# Antibody changes against a DUF3783 protein

Target, a DUF3783 domain-containing protein from a Lachnospiraceae bacterium: MQLSSPAPFAMLYHLGNQDPYGHEIRQALRKLDISIRTLHEEDLERSVGSLCGLESSVGSLCGPESPVTPGPLTPSCTDLSGRSPAPDFPFLLMAFFPENLLDQLLHAMKEASIRIPYKAVLTKTNCTYRLRKLMEEVKSEHDTING

Starting antibody Fv: VH: EVQLVQSGPELKKPGASVKVSCKASGYTFTGYQINWVRQAPGQGLEWMGWIQVGTSELTYADDFKGRFVFSLDTSVSTAYLQISSLKAEDTAVYYCERRNLERNWGQGTLVTVSS VL: DIQVTQSPSSLSASVGDRVTITCITSTDDGSVVNWYQQKPGKVPKLLISGTDTLQPGVPSRFSGSGSGTDFTLTISSLQPEDVATYYCLQLGDDLYTFGQGTKVEIK

The predicted pose of the binder on its target:
Amino acid sequence: MQLSSPAPFAMLYHLGNQDPYGHEIRQALRKLDISIRTLHEEDLERSVGSLCGLESSVGSLCGPESPVTPGPLTPSCTDLSGRSPAPDFPFLLMAFFPENLLDQLLHAMKEASIRIPYKAVLTKTNCTYRLRKLMEEVKSEHDTING
Amino acid sequence: EVQLVQSGPELKKPGASVKVSCKASGYTFTGYQINWVRQAPGQGLEWMGWIQVGTSELTYADDFKGRFVFSLDTSVSTAYLQISSLKAEDTAVYYCERRNLERNWGQGTLVTVSS
Amino acid sequence: DIQVTQSPSSLSASVGDRVTITCITSTDDGSVVNWYQQKPGKVPKLLISGTDTLQPGVPSRFSGSGSGTDFTLTISSLQPEDVATYYCLQLGDDLYTFGQGTKVEIK
Repeated sequence: MQLSSPAPFAMLYHLGNQDPYGHEIRQALRKLDISIRTLHEEDLERSVGSLCGLESSVGSLCGPESPVTPGPLTPSCTDLSGRSPAPDFPFLLMAFFPENLLDQLLHAMKEASIRIPYKAVLTKTNCTYRLRKLMEEVKSEHDTING
Repeated sequence: EVQLVQSGPELKKPGASVKVSCKASGYTFTGYQINWVRQAPGQGLEWMGWIQVGTSELTYADDFKGRFVFSLDTSVSTAYLQISSLKAEDTAVYYCERRNLERNWGQGTLVTVSS
Repeated sequence: DIQVTQSPSSLSASVGDRVTITCITSTDDGSVVNWYQQKPGKVPKLLISGTDTLQPGVPSRFSGSGSGTDFTLTISSLQPEDVATYYCLQLGDDLYTFGQGTKVEIK
């Protein structure tokens, strides 16, 4: 069964004014007419699928359908003193990109010398992950290969 | 050919509601976002917000939070703008616009609110 | 709250003149702008996307440029059919914002 994909959009974590590439990645995305959503520390415990607007993923990690919980699903990590600190590195999550659009973005990033090493696309597998888990696995994998 | 065909003009009294339709054809409806744009008579363009058809996620600009509601019926490839508790200042042409590549516009729907 | 200011609000120029319209955004967040032309009673027509990308079928006398908070639409040689109101649209993350428009007339 093939289903139509939603319109593509990108989610940016720690790619604001403090990051040297925050403006450049936004320009590249906007020139390609790709929607942008800024991710925050309170999103870290949400599933990747729920962040992308997939109803079946909210609270159920992209599993069987359950009541959708609107808005932020978890308290801020700062309310859980002594737990793992929030990731402090930039991250780019790309949802519903057609293959040609992904290639165009990667090409534009290369042409503009935009360096965002930690990035991922939404998949059926990772849509059930919490955002924190996805980010940490991508960083670990990247650092192992390039380390 | 991509087309966005909007419903016809509406004449309403203050306090009533209106629902403007925007029927899409010539493309895969769920693969795009729909923007809504307002233009009061003799005035400039105002971006009202967007709805992502495939997920039903949406955003309203600050001035349009409350009485303005975007919705969809994907079975007939149609986006809707509903305005409740109409006021005289809601008198305007309302456009739907397909986001991405070509930026196709509907022809606009004049809503007139008059006693 | 993002604001977009176009200048001038209106202008009058002769055929053949170079016309420049400026769009200033209130924030520098990696914005790009789209430029639209609207003639009376017509739907807006996209001229320039992504700050500087000329749309198919748009005459080459139109060009866009800018970065940061300052963006410009240029008509290198004004023609009678260019009489219109021009709008910039600032593309943000979740929100877009139109400038107030610039009315261009022939002297």

The site spans a target helix bearing His23, Arg26, Gln27, Arg30 and Lys31, the following stretch from Asp33 to Thr38, and loops around Ser4 to Ala7 and Gly53. Antibody residues carry HC (heavy chain) or LC (light chain) and are numbered sequentially; unprefixed residues are the target's. Nothing here comes from an assay: all structures and binding effects are computed. The starting Fv is the first lead.

## Mutant 1

Is LC G50P likely to hurt the interaction?

Yes, it likely hurts badly. LC Gly50 in CDR-L2 only grazes Lys31, yet the mutant has no reliable modelled pose. This spot may need glycine's small size or backbone freedom.

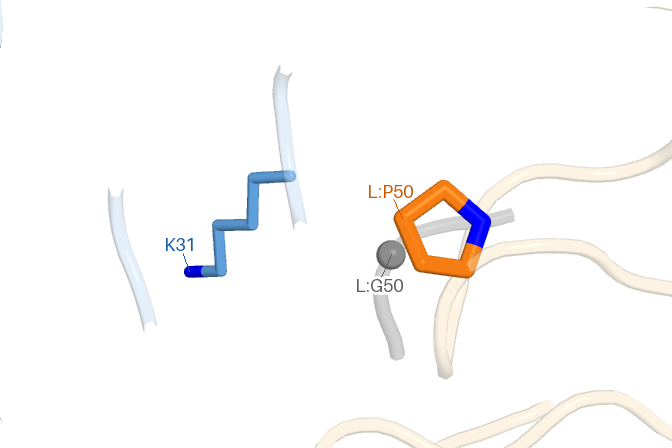
LC G50P near Lys31, with the old side chain gray, the new one orange and target residues blue. Here and below, any dashes link polar atoms that lie close in one sampled model; only those that persist from model to model count as bonds in the text.

## Mutant 2

Does HC G31V with LC G92V/D93N outperform the current lead?

No, it is predicted to underperform greatly. LC Asp93 in CDR-L3 forms salt bridges with Arg26 and Arg30, which neutral asparagine cannot do. HC Gly31 skims Ser5 to Ala7, and LC Gly92 skims Arg30. No dependable pose emerges, and blame cannot be divided.

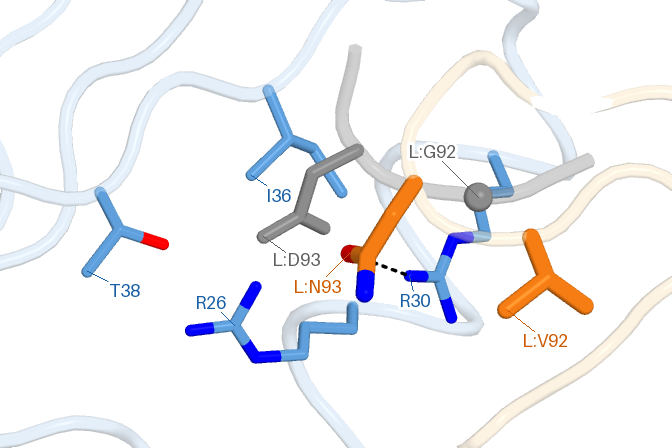
LC G92V/D93N with Arg26, Arg30, Ile36 and Thr38.

## Mutant 3

Is binding tighter, looser or the same with HC N100Y/R103V and LC L91D?

Much looser, by prediction. In CDR-H3, HC Tyr100 trades a backbone hydrogen bond to Asp33 for packing on Ala7 and Pro8, while HC Val103 drops the Asp33 salt bridge. LC Asp91 keeps leucine's Arg30 contacts. Hydrogen bonds to Ala7 and Ser35 also vanish, so lost polar pairing is a plausible cause.

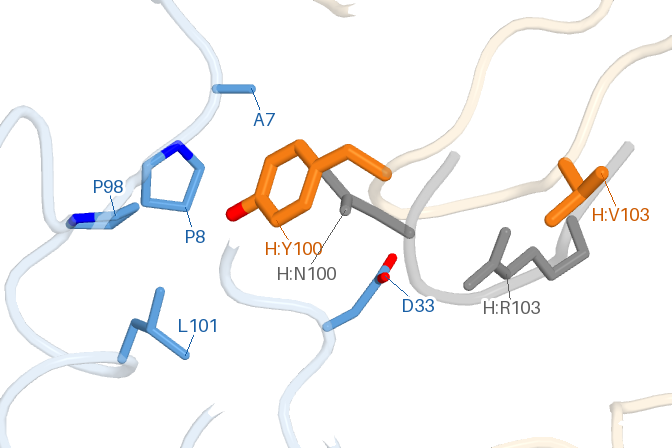
HC N100Y/R103V with Ala7, Pro8 and Asp33.

## Mutant 4

Would LC D52R be expected to weaken the interaction?

Yes, severely. LC Asp52 in CDR-L2 forms a salt bridge with Lys31. Arginine presumably turns that attraction into repulsion, and the mutant cannot be placed with confidence.

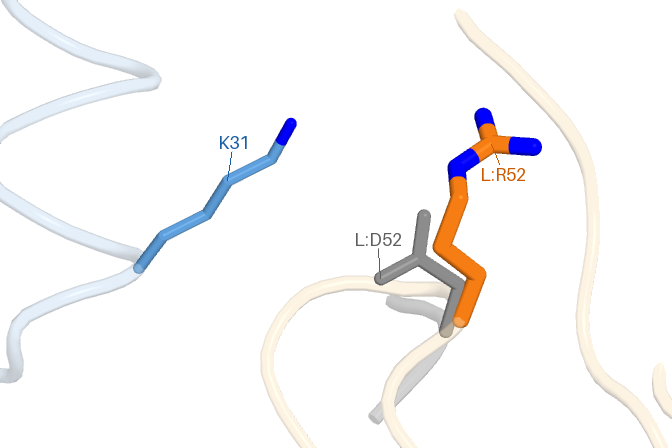
LC D52R beside Lys31.

## Mutant 5

Does LC D29A/G30L/V32P bind better than the current lead?

No, predicted binding is far worse. In CDR-L1, LC Asp29 and LC Gly30 make backbone hydrogen bonds to Arg30, the aspartate adds a salt bridge, and LC Val32 rests against Gln27 and Arg30. Removing charge, adding bulk and stiffening the loop could each contribute; no clear pose remains.

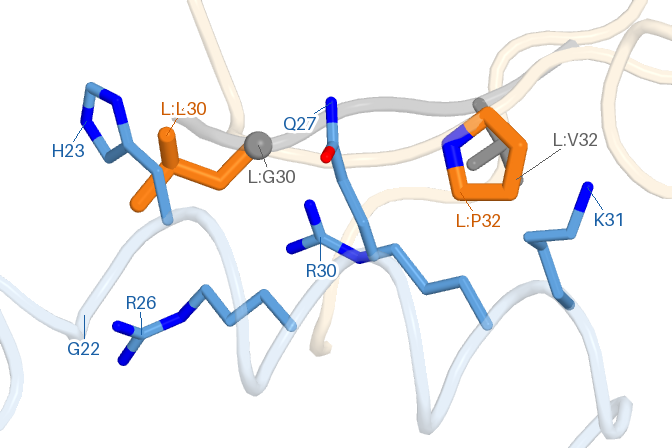
LC G30L/V32P overlaid on the earlier pose, near His23, Gln27 and Arg30.

## Mutant 6

What is the verdict on LC D93T: tighter, looser or the same?

Far looser in the model. Threonine hydrogen-bonds to Arg30 but loses both arginine salt bridges and the Ile36 packing. The pose shifts: LC Gly30 gains a backbone hydrogen bond to His23, while CDR-H2 loses contacts with Pro6 and Ala7. The aspartate's charge apparently helps anchor the whole Fv.

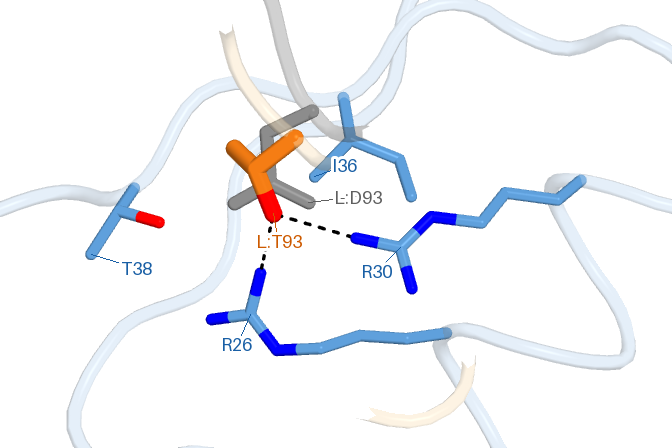
LC D93T with Arg26, Arg30, Ile36 and Thr38.

## Mutant 7

Is LC D28Q/G50K/Y96D likely to harm binding?

Yes, considerable harm is predicted. LC Asp28 makes a backbone hydrogen bond to His23, while LC Gly50 and LC Tyr96 brush Lys31 and Asp33. The new lysine and aspartate may each face a like charge, but without a trustworthy pose no culprit stands out.

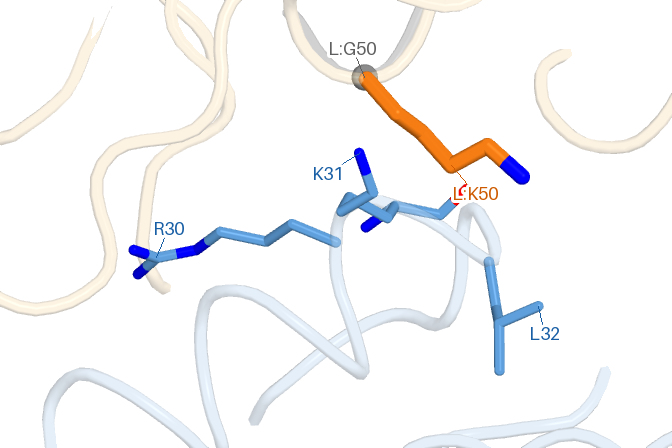
LC G50K overlaid on the earlier pose, near Arg30, Lys31 and Leu32.

## Mutant 8

Does LC G30I outperform the current lead?

No, it is computed to fall far short. LC Gly30 binds Arg30 through its backbone, and with isoleucine the pose becomes uncertain. A bulky side chain probably crowds the helix or reshapes CDR-L1, which also fits the leucine in mutant 5.

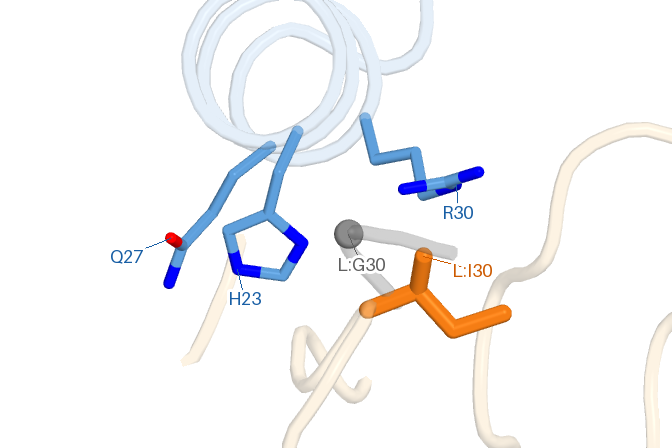
LC G30I with His23, Gln27 and Arg30.

## Mutant 9

Does HC T30H make binding tighter, looser or no different?

Looser, the prediction says. HC Thr30 in CDR-H1 lies against Ser4, whereas histidine lies against Pro6. HC Thr55 loses Pro6 and HC Gln52 loses Ala7, suggesting that the larger ring displaces better contacts.

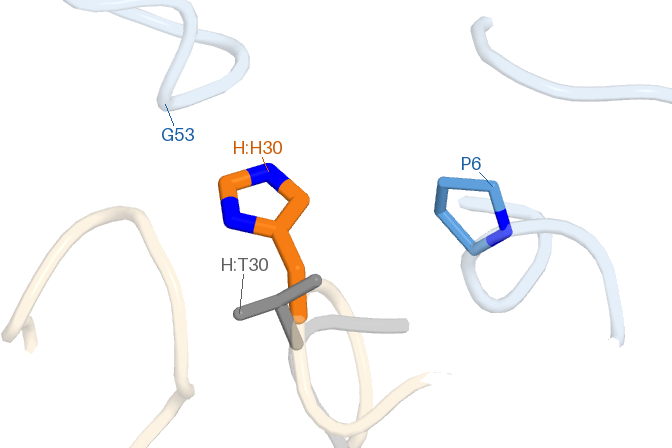
HC T30H near Pro6 and Gly53, with the old binder overlaid on the new pose.

## Mutant 10

Would HC G31L with LC G92L/D94T hurt the interaction?

Yes, it likely does great damage. Both glycines touch the target only lightly, as does LC Asp94 at Ile36 and Arg37. No convincing pose is found. As in mutant 2, both glycines gain bulk, so crowding is possible but unproven.

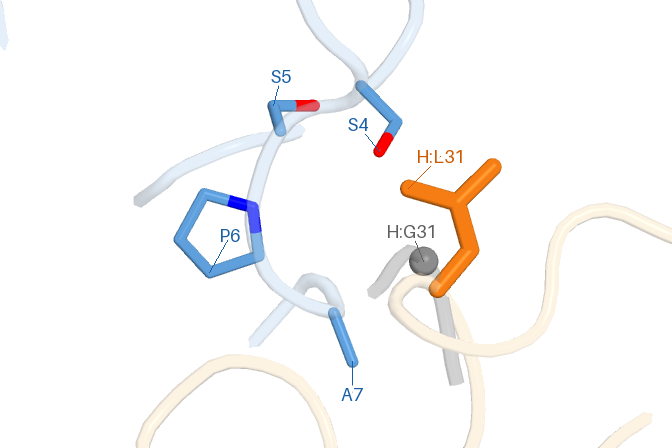
HC G31L beside Ser4, Ser5, Pro6 and Ala7.

## Mutant 11

Does LC D94E beat the current lead at binding?

Yes, it is predicted to outperform, and it becomes the current lead. Glutamate keeps the charge and lengthens this CDR-L3 side chain, but like aspartate it only grazes Ile36 and Arg37. The contacts do not explain the gain.

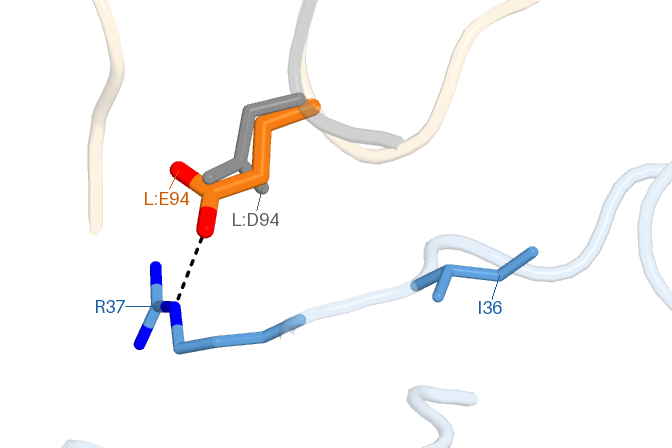
LC D94E with Ile36 and Arg37.

## Mutant 12

Tighter, looser or the same: where does HC Q33E fall?

About the same, by prediction, so it is not kept. Glutamate preserves this CDR-H1 position's hydrogen bond to Ser35, although both it and HC Gln52 stop packing on Ala7. Either an amide or a carboxylate seems to suit the serine.

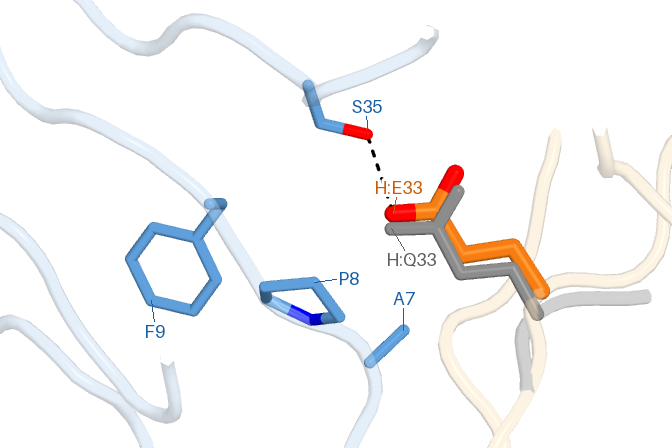
HC Q33E with Ala7, Phe9 and Ser35.

## Mutant 13

Is HC G31A/T55V with LC Y96K likely to impair binding?

Yes, it likely does. In CDR-H2, HC Val55 keeps threonine's packing on Pro6 and Gly53 but loses Phe96. HC Ala31 and LC Lys96 stay as peripheral as their predecessors. Elsewhere, HC Gln33 leaves Ala7 and HC Arg103 loses its Asp33 salt bridge. These losses may add up.

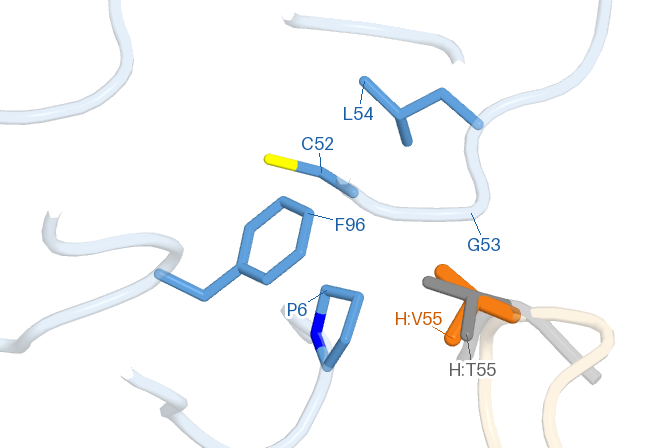
HC T55V with Pro6, Gly53 and Phe96.

## Mutant 14

Does LC D29N outperform the current lead?

No, it underperforms in the model. Asparagine keeps the backbone hydrogen bond to Arg30 but loses the salt bridge. Since the side chains are so similar in shape, charge is probably what matters.

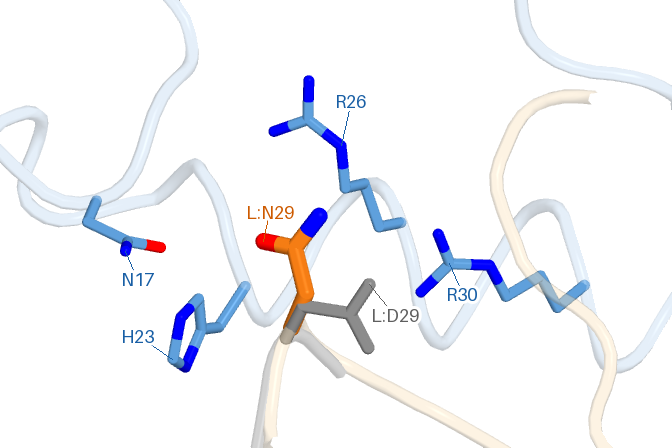
LC D29N with His23, Arg26 and Arg30.

## Mutant 15

What is the verdict on HC Q52N/E57Q with LC E94L: tighter, looser or the same?

Tighter, by prediction, and all three changes enter the current lead. In CDR-H2, HC Gln57 exchanges the Arg37 salt bridge for a hydrogen bond to the Leu51 backbone and packing on Gly53. The shorter HC Asn52 still hydrogen-bonds to the Ala7 backbone but no longer packs there. LC Leu94 just brushes Ile36. HC Thr55 loses Gly53, and HC Arg99 its Ser35 hydrogen bond. A neutral amide may suit the exposed backbone near Leu51, but no change earns the credit alone.

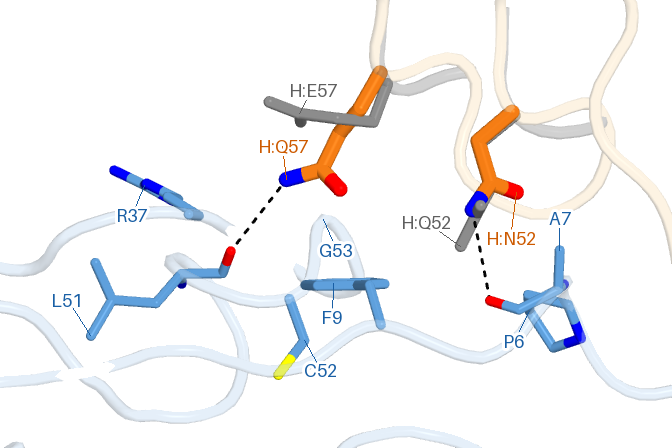
HC Q52N/E57Q with Ala7, Arg37, Leu51 and Gly53.

## Mutant 16

Is HC G31Y with LC L91Y/L94Y likely to hurt the interaction?

Yes, it likely does. HC Tyr31 extends light contact into packing along Leu3 to Ser5 and hydrogen bonds with the Leu3 and Ala7 backbones. LC Tyr94 reaches Arg37, and LC Tyr91 packs on Arg30 and hydrogen-bonds to Asp33. However, the LC 91 backbone bond to Arg30 and the HC Thr30 hydrogen bond to Ser4 disappear, perhaps outweighing the additions.

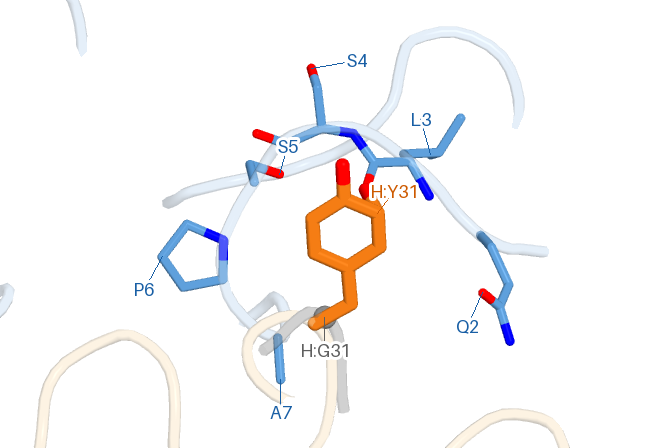
HC G31Y with Leu3, Ser4, Ser5 and Ala7.

## What the target wants

Mutant 15, carrying HC Q52N/E57Q and LC D94L relative to the start, is the best design. It is predicted to bind far better than the starting Fv, with moderate confidence in the interface.

Final sequence: VH: EVQLVQSGPELKKPGASVKVSCKASGYTFTGYQINWVRQAPGQGLEWMGWINVGTSQLTYADDFKGRFVFSLDTSVSTAYLQISSLKAEDTAVYYCERRNLERNWGQGTLVTVSS VL: DIQVTQSPSSLSASVGDRVTITCITSTDDGSVVNWYQQKPGKVPKLLISGTDTLQPGVPSRFSGSGSGTDFTLTISSLQPEDVATYYCLQLGDLLYTFGQGTKVEIK

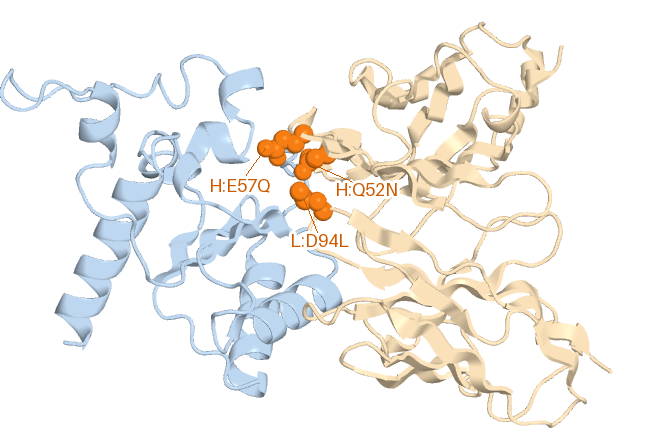
The final complex, with the target pale blue, the binder pale orange and changed side chains as orange spheres.

The predictions favor acidic side chains facing the basic helix: LC Asp29 for Arg30, LC Asp52 for Lys31, and LC Asp93 for Arg26 and Arg30. They also favor glycine at LC 30 and LC 50, whose backbones bond to Arg30 and Lys31 in the final model.

On the heavy chain, HC Arg99 and HC Asn100 hold Asp33, and glutamine or glutamate at HC 33 serves Ser35. The best model places small polar threonines at HC 30 and HC 55, against Ser4, Pro6 and Phe96, and amides at HC 52 and HC 57, against the Ala7 and Leu51 backbones. Neither HC 57 nor LC 94 appears to need an acid for Arg37.

The predictions argue against neutralizing or reversing the three helix-facing aspartates, replacing those two glycines, or adding large rings that win contacts at the cost of existing hydrogen bonds.